The nanobody studied here covers a mostly basic patch on mRNA interferase ChpB from Pediococcus, where strand residues lie beside a polar loop. ChpB belongs to a family of bacterial toxins that cut messenger RNA. Every structure and every binding effect described below was computed, and none was measured at the bench.

Target, ChpB: MKKLTNGNKLYEQGDLVWINFSPTEGHEQRGRRPALVFSIADTQKIDGVMLVLPITSTKNYRSLSIKINTPDVYGKVLVDQVKTIDPSSEERDVEYIGTCPNDVFDAVDDLFDQLIHK

Starting nanobody: EVQLQASGGGFVQPGGSLRLSCAASGYTDSDDPVGWFRQAPGKEREFVSAIINVGGPTTYYADSVKGRFTISRDNSKNTVYLQMNSLRAEDTATYYCAPIYSIKSAKRGDYYEYWGQGTQVTVSS

Co-folded model of the target and the binder:
Amino acid sequence: MKKLTNGNKLYEQGDLVWINFSPTEGHEQRGRRPALVFSIADTQKIDGVMLVLPITSTKNYRSLSIKINTPDVYGKVLVDQVKTIDPSSEERDVEYIGTCPNDVFDAVDDLFDQLIHK
Amino acid sequence: EVQLQASGGGFVQPGGSLRLSCAASGYTDSDDPVGWFRQAPGKEREFVSAIINVGGPTTYYADSVKGRFTISRDNSKNTVYLQMNSLRAEDTATYYCAPIYSIKSAKRGDYYEYWGQGTQVTVSS
């Protein structure tokens, strides 16, 4: 995580962050929870947004999820629930946790690629 | 969705003991971090105890329960226990167990979702 020249924080691809996802609808994940920053940092410089994948601590197995187990975060990355987030939003209250392990990120990326390519 | 379900509450006199159980249908990983929380009427939820297994089993306790409560895990039954000894009136609350993201977040109260109804512990003479 770096700071932009205007004082805003710049999140890097692979960063783990807390985000407030409320309010939500339907099957979307609710509340304040960890998420994986999936997009490269350039999206924030260009459009002021980033793509994130929420993490859940629910014990249920989901076929579209990748397990993450680190000292800072345990849970499952929900690869089919990508969201666009403005990281400067006070309501989202984004807070840096740490960095996703490379093997976990690669598994997430591979599964995401399977969802969006024929 | 699978929920962690707390059970084993009841009425007990001060100085008594109870053992709470936390079980889940459907979870497959005995390493999952689990936390115990409690909430008395009109008060915010507070952290009680947690067990994690990152680099080996480690237990954590709130200062108010250290030395009186013991958390343990039985991997053969996929069940986490909270042994509560030397109970006091101030331990009266609904007790919940939940998967946690980390000890730090559990103690801060960053986790916003509870699963299950909890189990009532009432300590009175």

Residues are numbered sequentially along each chain, not by an antibody scheme. On the target, the strands offer Trp18, Arg32, Arg33, Pro34, Ile55, Thr56, Lys67, Tyr74, Lys76 and Glu95, and the loops add Ser57, Thr58, Lys59, Asn60, Pro71 and Asp72.

In the starting model, the binder's CDR3 did most of the work. Its Tyr101 packed across target residues from Trp18 to Ser57 and hydrogen-bonded to Arg33, while its Arg108 formed a salt bridge with Glu95. From CDR1, binder Asp29 paired with target Lys67, and Asp32 and Pro33 lay against target Tyr74. Binder Val2, in the framework, rested on Lys59 and Asn60.

## Trial 1: Pro99Gln

Our model suggests that Pro99Gln hinders recognition of the target. In the parent sequence, Pro99 sat in CDR3 and packed against target Ser57. The model did not place the Gln99 variant reliably, so its contacts cannot be compared. One possible reason is that a longer, more flexible polar chain replaced a compact, rigid one. The parent sequence was kept.

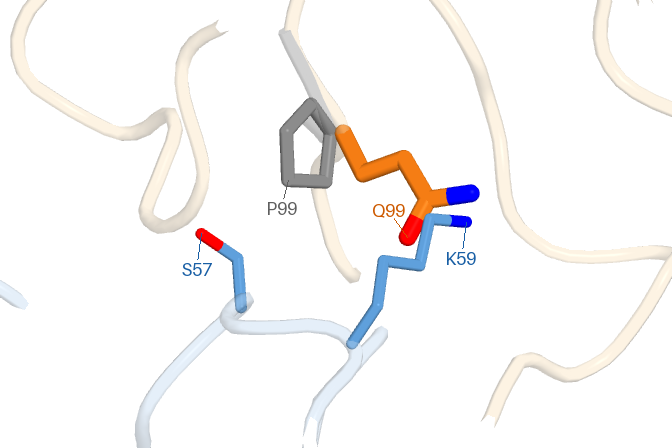
Pro99Gln, with the old side chain in gray, the new one in orange and target residues Ser57 and Lys59 in blue; the variant is laid onto the earlier pose. These views use one predicted model apiece and draw its polar contacts as dashes; the text counts only contacts that most of the models share.

## Trial 2: Tyr112Val

The binder with Tyr112Val should bind the target more avidly than the parent sequence, according to the prediction. Tyr112, in CDR3, had packed on target Arg32; Val112 made no steady contact. Instead, the neighboring binder residue Tyr111 packed on Arg32, Val54 in CDR2 reached target Thr70, and the backbone of Asn53 hydrogen-bonded to target Asn69. The smaller side chain may have left room for Tyr111 to take over. This edit was carried forward into the parent sequence.

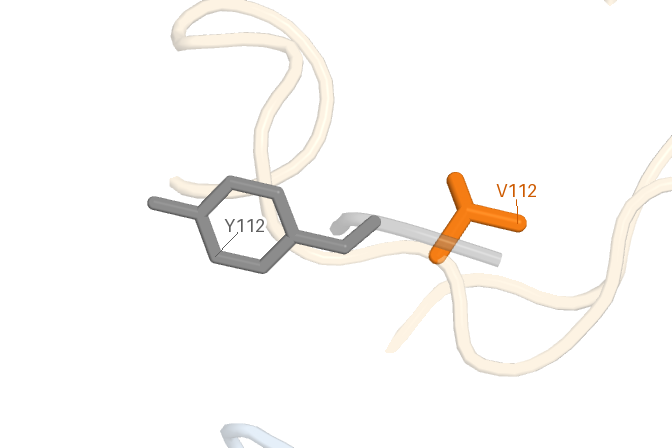
Tyr112Val, with the old binder laid onto the new pose; no target residue is close enough to be drawn.

## Trial 3: Ser105Thr

Annotation for Ser105Thr: predicted to be affinity-reducing. Ser105, in CDR3, packed on target Trp18, and so did Thr105. The contacts therefore do not explain the result, though the added methyl group may have fitted less comfortably beside the large ring. The parent sequence stayed as it was.

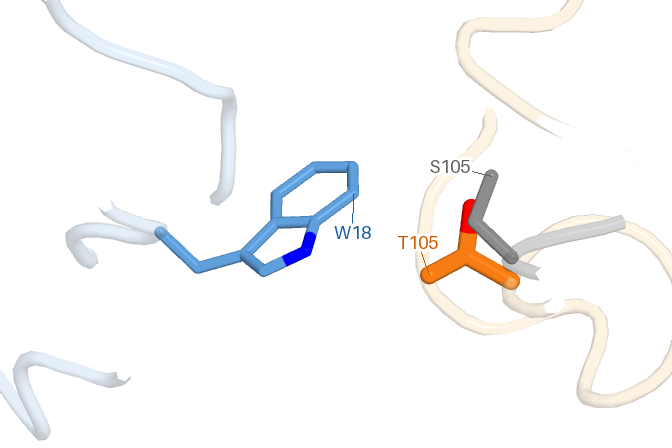
Ser105Thr beside target residue Trp18.

## Trial 4: Arg108Gly

The interaction between the target and the Arg108Gly variant is predicted to be essentially unaffected. Arg108, in CDR3, had formed a salt bridge with target Glu95, and Gly108, with no side chain to offer, lost it. Binder Tyr101 gained packing on target Arg33, which may have offset the loss. With no clear gain, Arg108 was retained in the parent sequence.

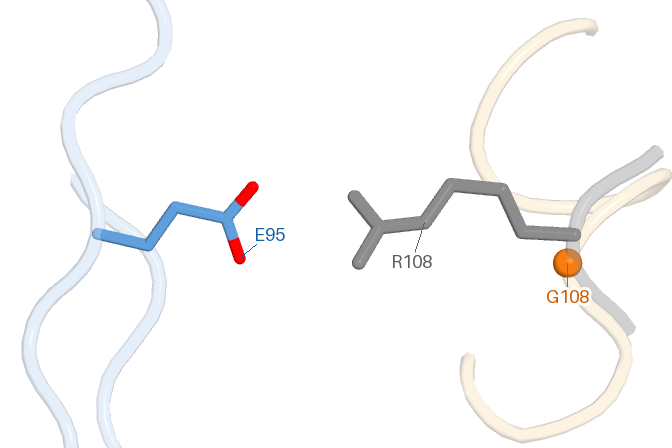
Arg108Gly near target residue Glu95.

## Trial 5: Ser102Ala

Our model suggests that Ser102Ala strongly hinders recognition of the target. Ser102, in CDR3, made only glancing contact with target Pro71 and Asp72, and the Ala102 variant had no dependable pose. So large a predicted drop is not explained by such slight contacts. Losing the hydroxyl group may have mattered in this polar setting, but that is only an inference. The edit was not kept.

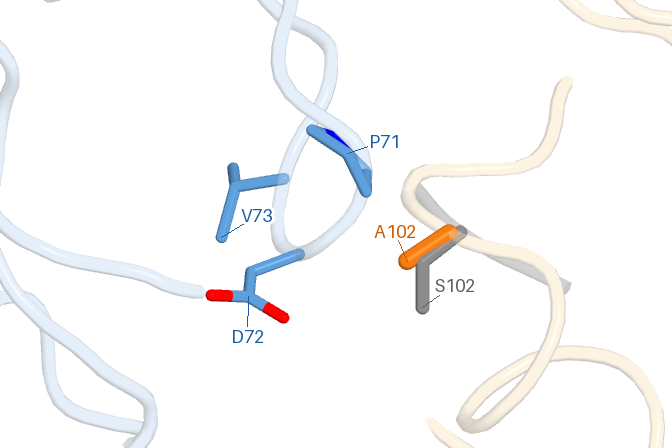
Ser102Ala near target residues Pro71, Asp72 and Val73, with the variant laid onto the earlier pose.

## Trial 6: Tyr111Lys

The binder with Tyr111Lys should bind the target less avidly than the parent sequence, the model predicts. Tyr111, in CDR3, packed on target Trp18 and Arg32 and hydrogen-bonded to Glu95. No trustworthy placement emerged for Lys111. Lysine lacks an aromatic ring and would bring a second positive charge close to Arg32, a plausible reason for the loss. Tyr111 remained in the parent sequence.

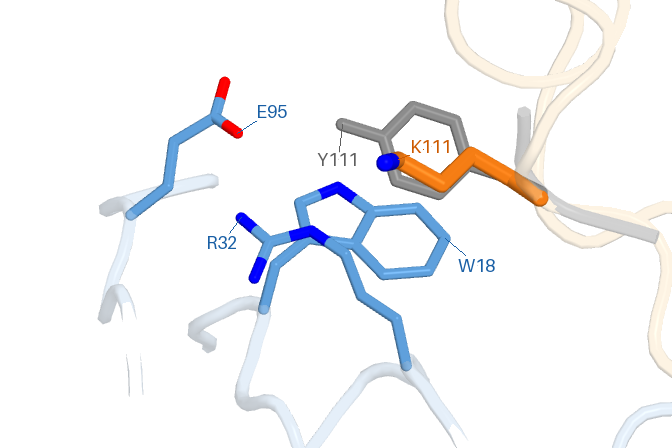
Tyr111Lys near target residues Trp18, Arg32 and Glu95.

## Trial 7: Val54Ser

Annotation for Val54Ser: predicted to be roughly affinity-neutral. Val54, in CDR2, packed on target Thr70 and Pro71, whereas the smaller, polar Ser54 only brushed Asn69. The lost packing apparently counted for little, perhaps because it lay against a modest patch of surface. The parent sequence kept its valine.

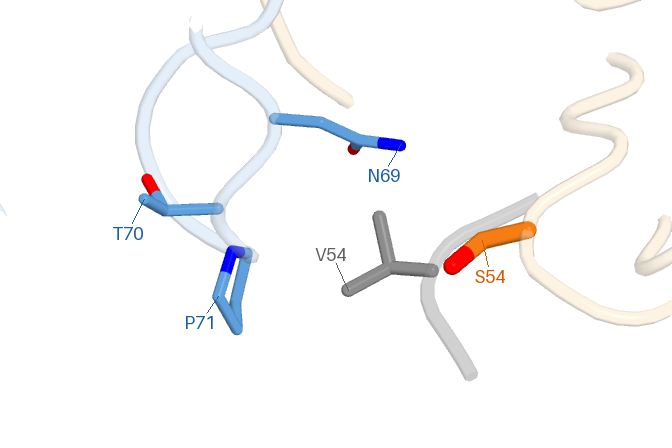
Val54Ser near target residues Asn69, Thr70 and Pro71.

## Trial 8: Ser102Thr

The interaction between the target and the Ser102Thr variant is predicted to suffer badly. This edit returned to the CDR3 serine that lightly touched target Pro71 and Asp72. Threonine keeps the hydroxyl group but is bulkier, and again the model gave no pose worth trusting. A hydroxyl alone was evidently not enough, so space may be limited here too. The parent sequence did not change.

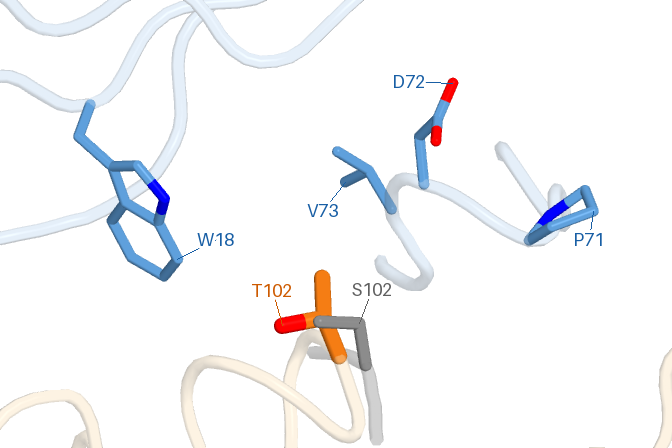
Ser102Thr near target residues Trp18, Pro71, Asp72 and Val73.

## Trial 9: Ser102Asp

Our model suggests that Ser102Asp hinders recognition of the target. Asp102 still made light contact with target Pro71 and Asp72, and now with Trp18 as well. Elsewhere, binder Asp32 lost a salt bridge with target Lys76, the Asn53 backbone lost its hydrogen bond to Asn69, and binder Tyr27 packed on target Tyr61. A likely local problem is that the new negative charge sat near target Asp72, which carries the same charge. Ser102 was retained.

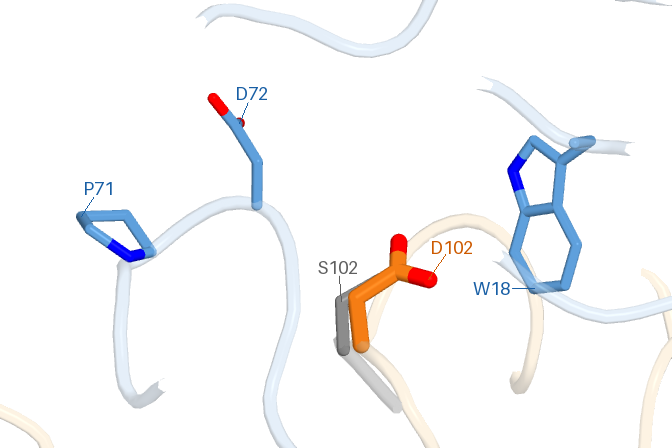
Ser102Asp near target residues Trp18, Pro71 and Asp72.

## Trial 10: Asn53Asp

The binder with Asn53Asp should bind the target about as avidly as the parent sequence, by this prediction. Asn53, in CDR2, used its backbone to hydrogen-bond to target Asn69; Asp53 made no steady contact. Binder Val54 also lost its packing on Thr70 and Pro71, while Pro99 gained packing on Thr58. These CDR2 contacts seem to contribute little, in keeping with the Val54Ser result. The edit was not carried forward.

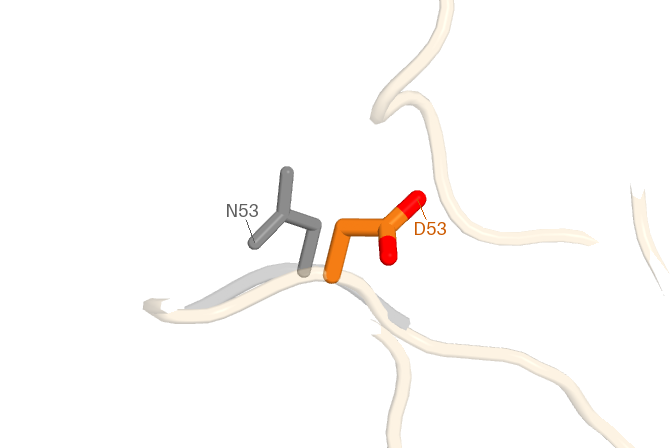
Asn53Asp, with no target residue close enough to be drawn.

## Trial 11: Glu113Ser

Annotation for Glu113Ser: predicted to be affinity-reducing. Glu113, in CDR3, formed a salt bridge with target Arg33 and hydrogen bonds to Thr56 and Ser57, and packed on Thr58. Ser113 barely met target Arg30. New packing by binder Pro99 on Thr58 and Tyr101 on Arg33 did not make up for this. The short, uncharged serine could not replace the salt bridge, which probably explains the drop. Glu113 stayed.

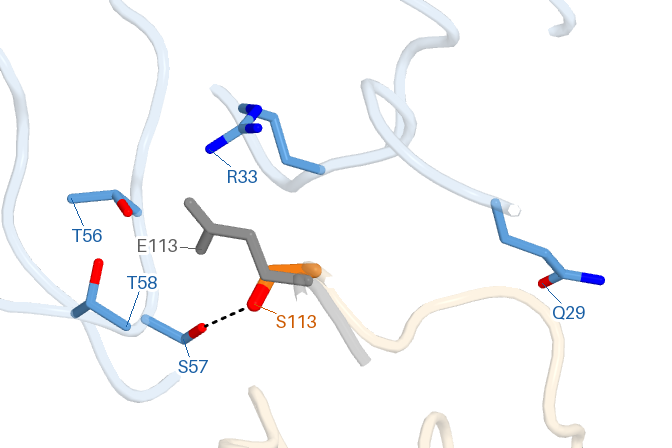
Glu113Ser near target residues Gln29, Arg33, Thr56, Ser57 and Thr58.

## Trial 12: Glu113His

The interaction between the target and the Glu113His variant is predicted to suffer. His113 still packed on and hydrogen-bonded to target Arg33, but the salt bridge and the contacts with Thr56, Ser57 and Thr58 were gone. Binder Tyr111 also lost its hydrogen bond to Glu95. Histidine lacks the negative charge that suits an arginine, the same shortfall as with serine. The parent sequence kept Glu113.

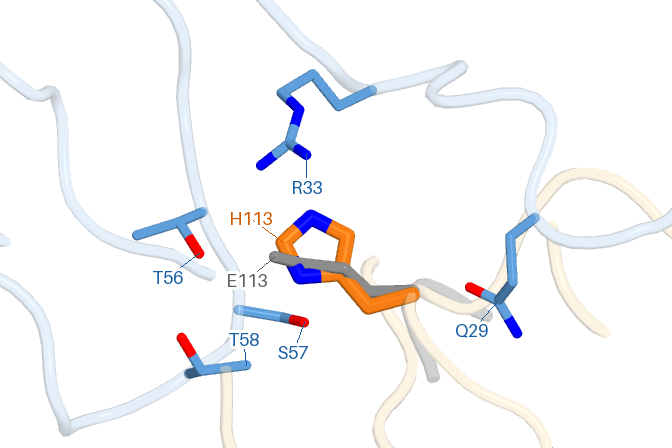
Glu113His near target residues Gln29, Arg33, Thr56, Ser57 and Thr58.

## Trial 13: Asp32Val

Our model suggests that Asp32Val enhances recognition of the target. Asp32, in CDR1, packed on and hydrogen-bonded to target Tyr74 and formed a salt bridge with Lys76. Val32 kept only the packing on Tyr74. Nearby, binder Asp29 gained a hydrogen bond to Tyr74, Asp31 packed on Lys67, and Val2 packed on Thr58, though Pro99 left Ser57. A nonpolar side chain may simply suit the tyrosine ring better. Asp32Val joined the parent sequence.

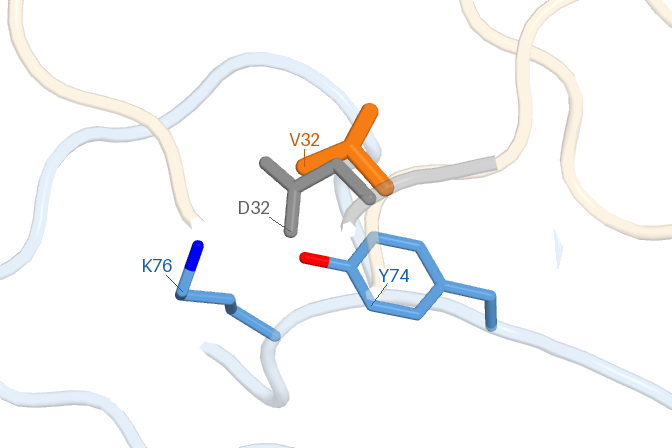
Asp32Val near target residues Tyr74 and Lys76.

## Trial 14: Lys104Glu

The binder with Lys104Glu should bind the target more avidly than the parent sequence, the model predicts. Position 104 lies in CDR3, and neither lysine nor glutamate made a steady target contact. The contacts therefore do not explain the gain. The edit reversed a charge, and a negative one may be better suited to a largely basic surface, even at a distance. Lys104Glu was carried forward.

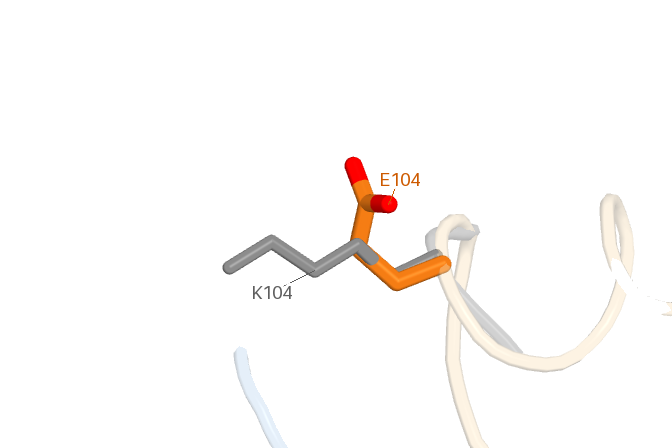
Lys104Glu, with no target residue close enough to be drawn.

## Trial 15: Pro33Glu

Annotation for Pro33Glu: predicted to be strongly affinity-reducing. Pro33, in CDR1, packed on target Tyr74, and Glu33 did too. The surroundings changed more: binder Asp29 lost its salt bridge with Lys67, and Val2 lost its backbone pairing and packing with Thr58, shifting to Lys59. Replacing a rigid residue with a flexible, charged one may have disturbed the loop. Pro33 was retained.

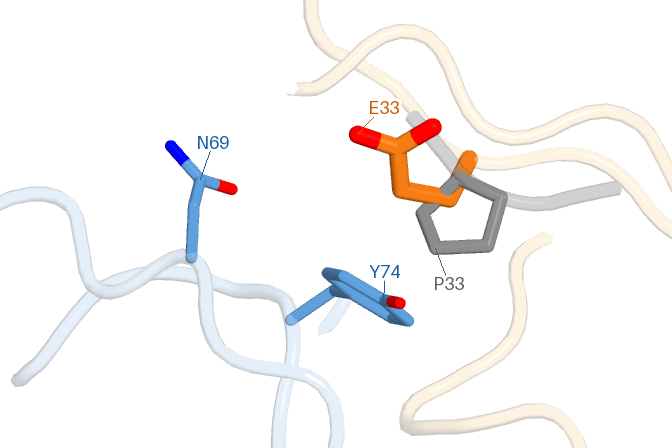
Pro33Glu near target residues Asn69 and Tyr74.

## Trial 16: Gly26Leu

The interaction between the target and the Gly26Leu variant is predicted to be largely unaffected. Neither Gly26, in CDR1, nor Leu26 steadily touched the target. Binder Val2 gained packing on Asn60, and the Tyr27 backbone gained a hydrogen bond to it, without a clear benefit. A side chain pointing at no partner would be expected to matter little. The parent sequence was unchanged.

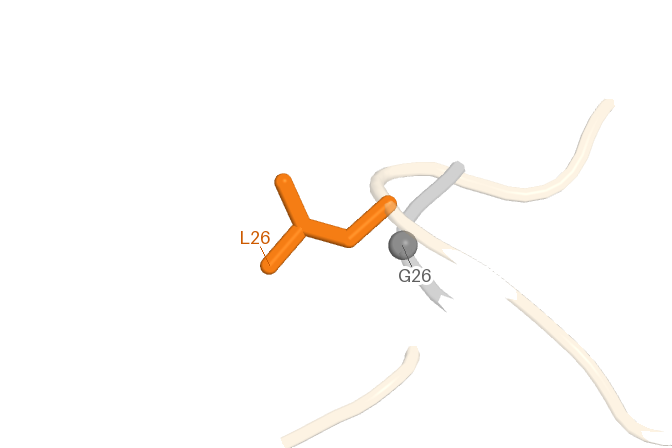
Gly26Leu, with no target residue close enough to be drawn.

## Trial 17: Asp31Met

Our model suggests that Asp31Met hinders recognition of the target. Asp31, in CDR1, packed on and formed a salt bridge with target Lys67, and hydrogen-bonded to Asn69. Met31 only grazed Asn69 and Tyr74. An uncharged side chain cannot pair with lysine, which probably accounts for the loss. Asp31 stayed.

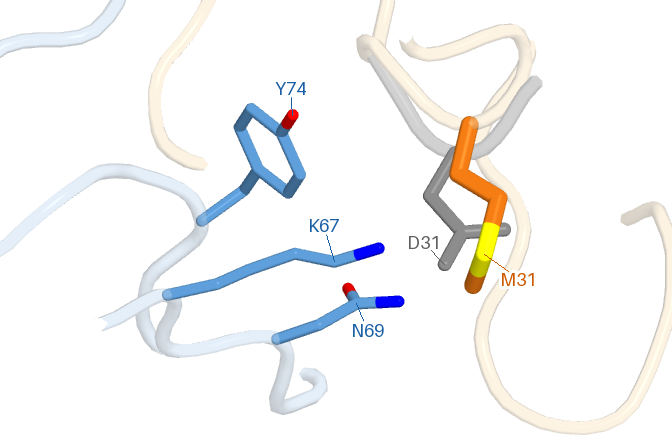
Asp31Met near target residues Lys67, Asn69 and Tyr74.

## The best design

The overall best was the parent sequence as it stood after Trial 14, carrying Tyr112Val, Asp32Val and Lys104Glu. It is predicted to bind far better than the start, and its modelled interface is moderately confident.

Best design: EVQLQASGGGFVQPGGSLRLSCAASGYTDSDVPVGWFRQAPGKEREFVSAIINVGGPTTYYADSVKGRFTISRDNSKNTVYLQMNSLRAEDTATYYCAPIYSIESAKRGDYVEYWGQGTQVTVSS

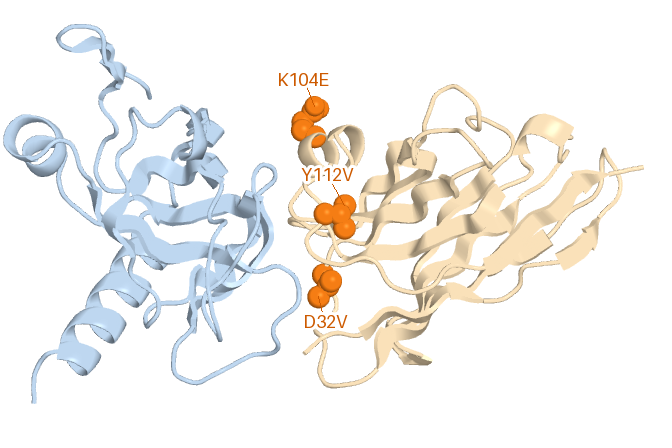
The whole final complex, with the target in pale blue, the binder in pale orange and the side chains that differ from the start as orange spheres.

## What this target wants from a binder

The predictions favor negative charge opposite the target's basic residues: Glu113 facing Arg33, and Asp31 facing Lys67. Serine and histidine both fell short at 113, as did methionine at 31. Asp29, never edited, also pairs with Lys67 in the final model.

They favor a tyrosine at 111, against Trp18 and Arg32, over a lysine. Tyr101 makes the broadest contacts, but it was not tested. Beside Tyr74, valine at 32 was preferred to aspartate, and proline at 33 to glutamate.

Ser102 deserves caution: alanine, threonine and aspartate all lowered predicted binding, so a small, polar side chain seems to be needed, although its contacts are slight. Ser105 was likewise preferred to threonine, and Pro99 to glutamine. Valine at 112 and glutamate at 104 were favored without steady contacts of their own, so the reasons remain uncertain.

Positions 26, 53, 54 and 108 tolerated the single edits tried there. Even the salt bridge from Arg108 to Glu95 looked dispensable, a reminder that a visible contact is not always a valuable one.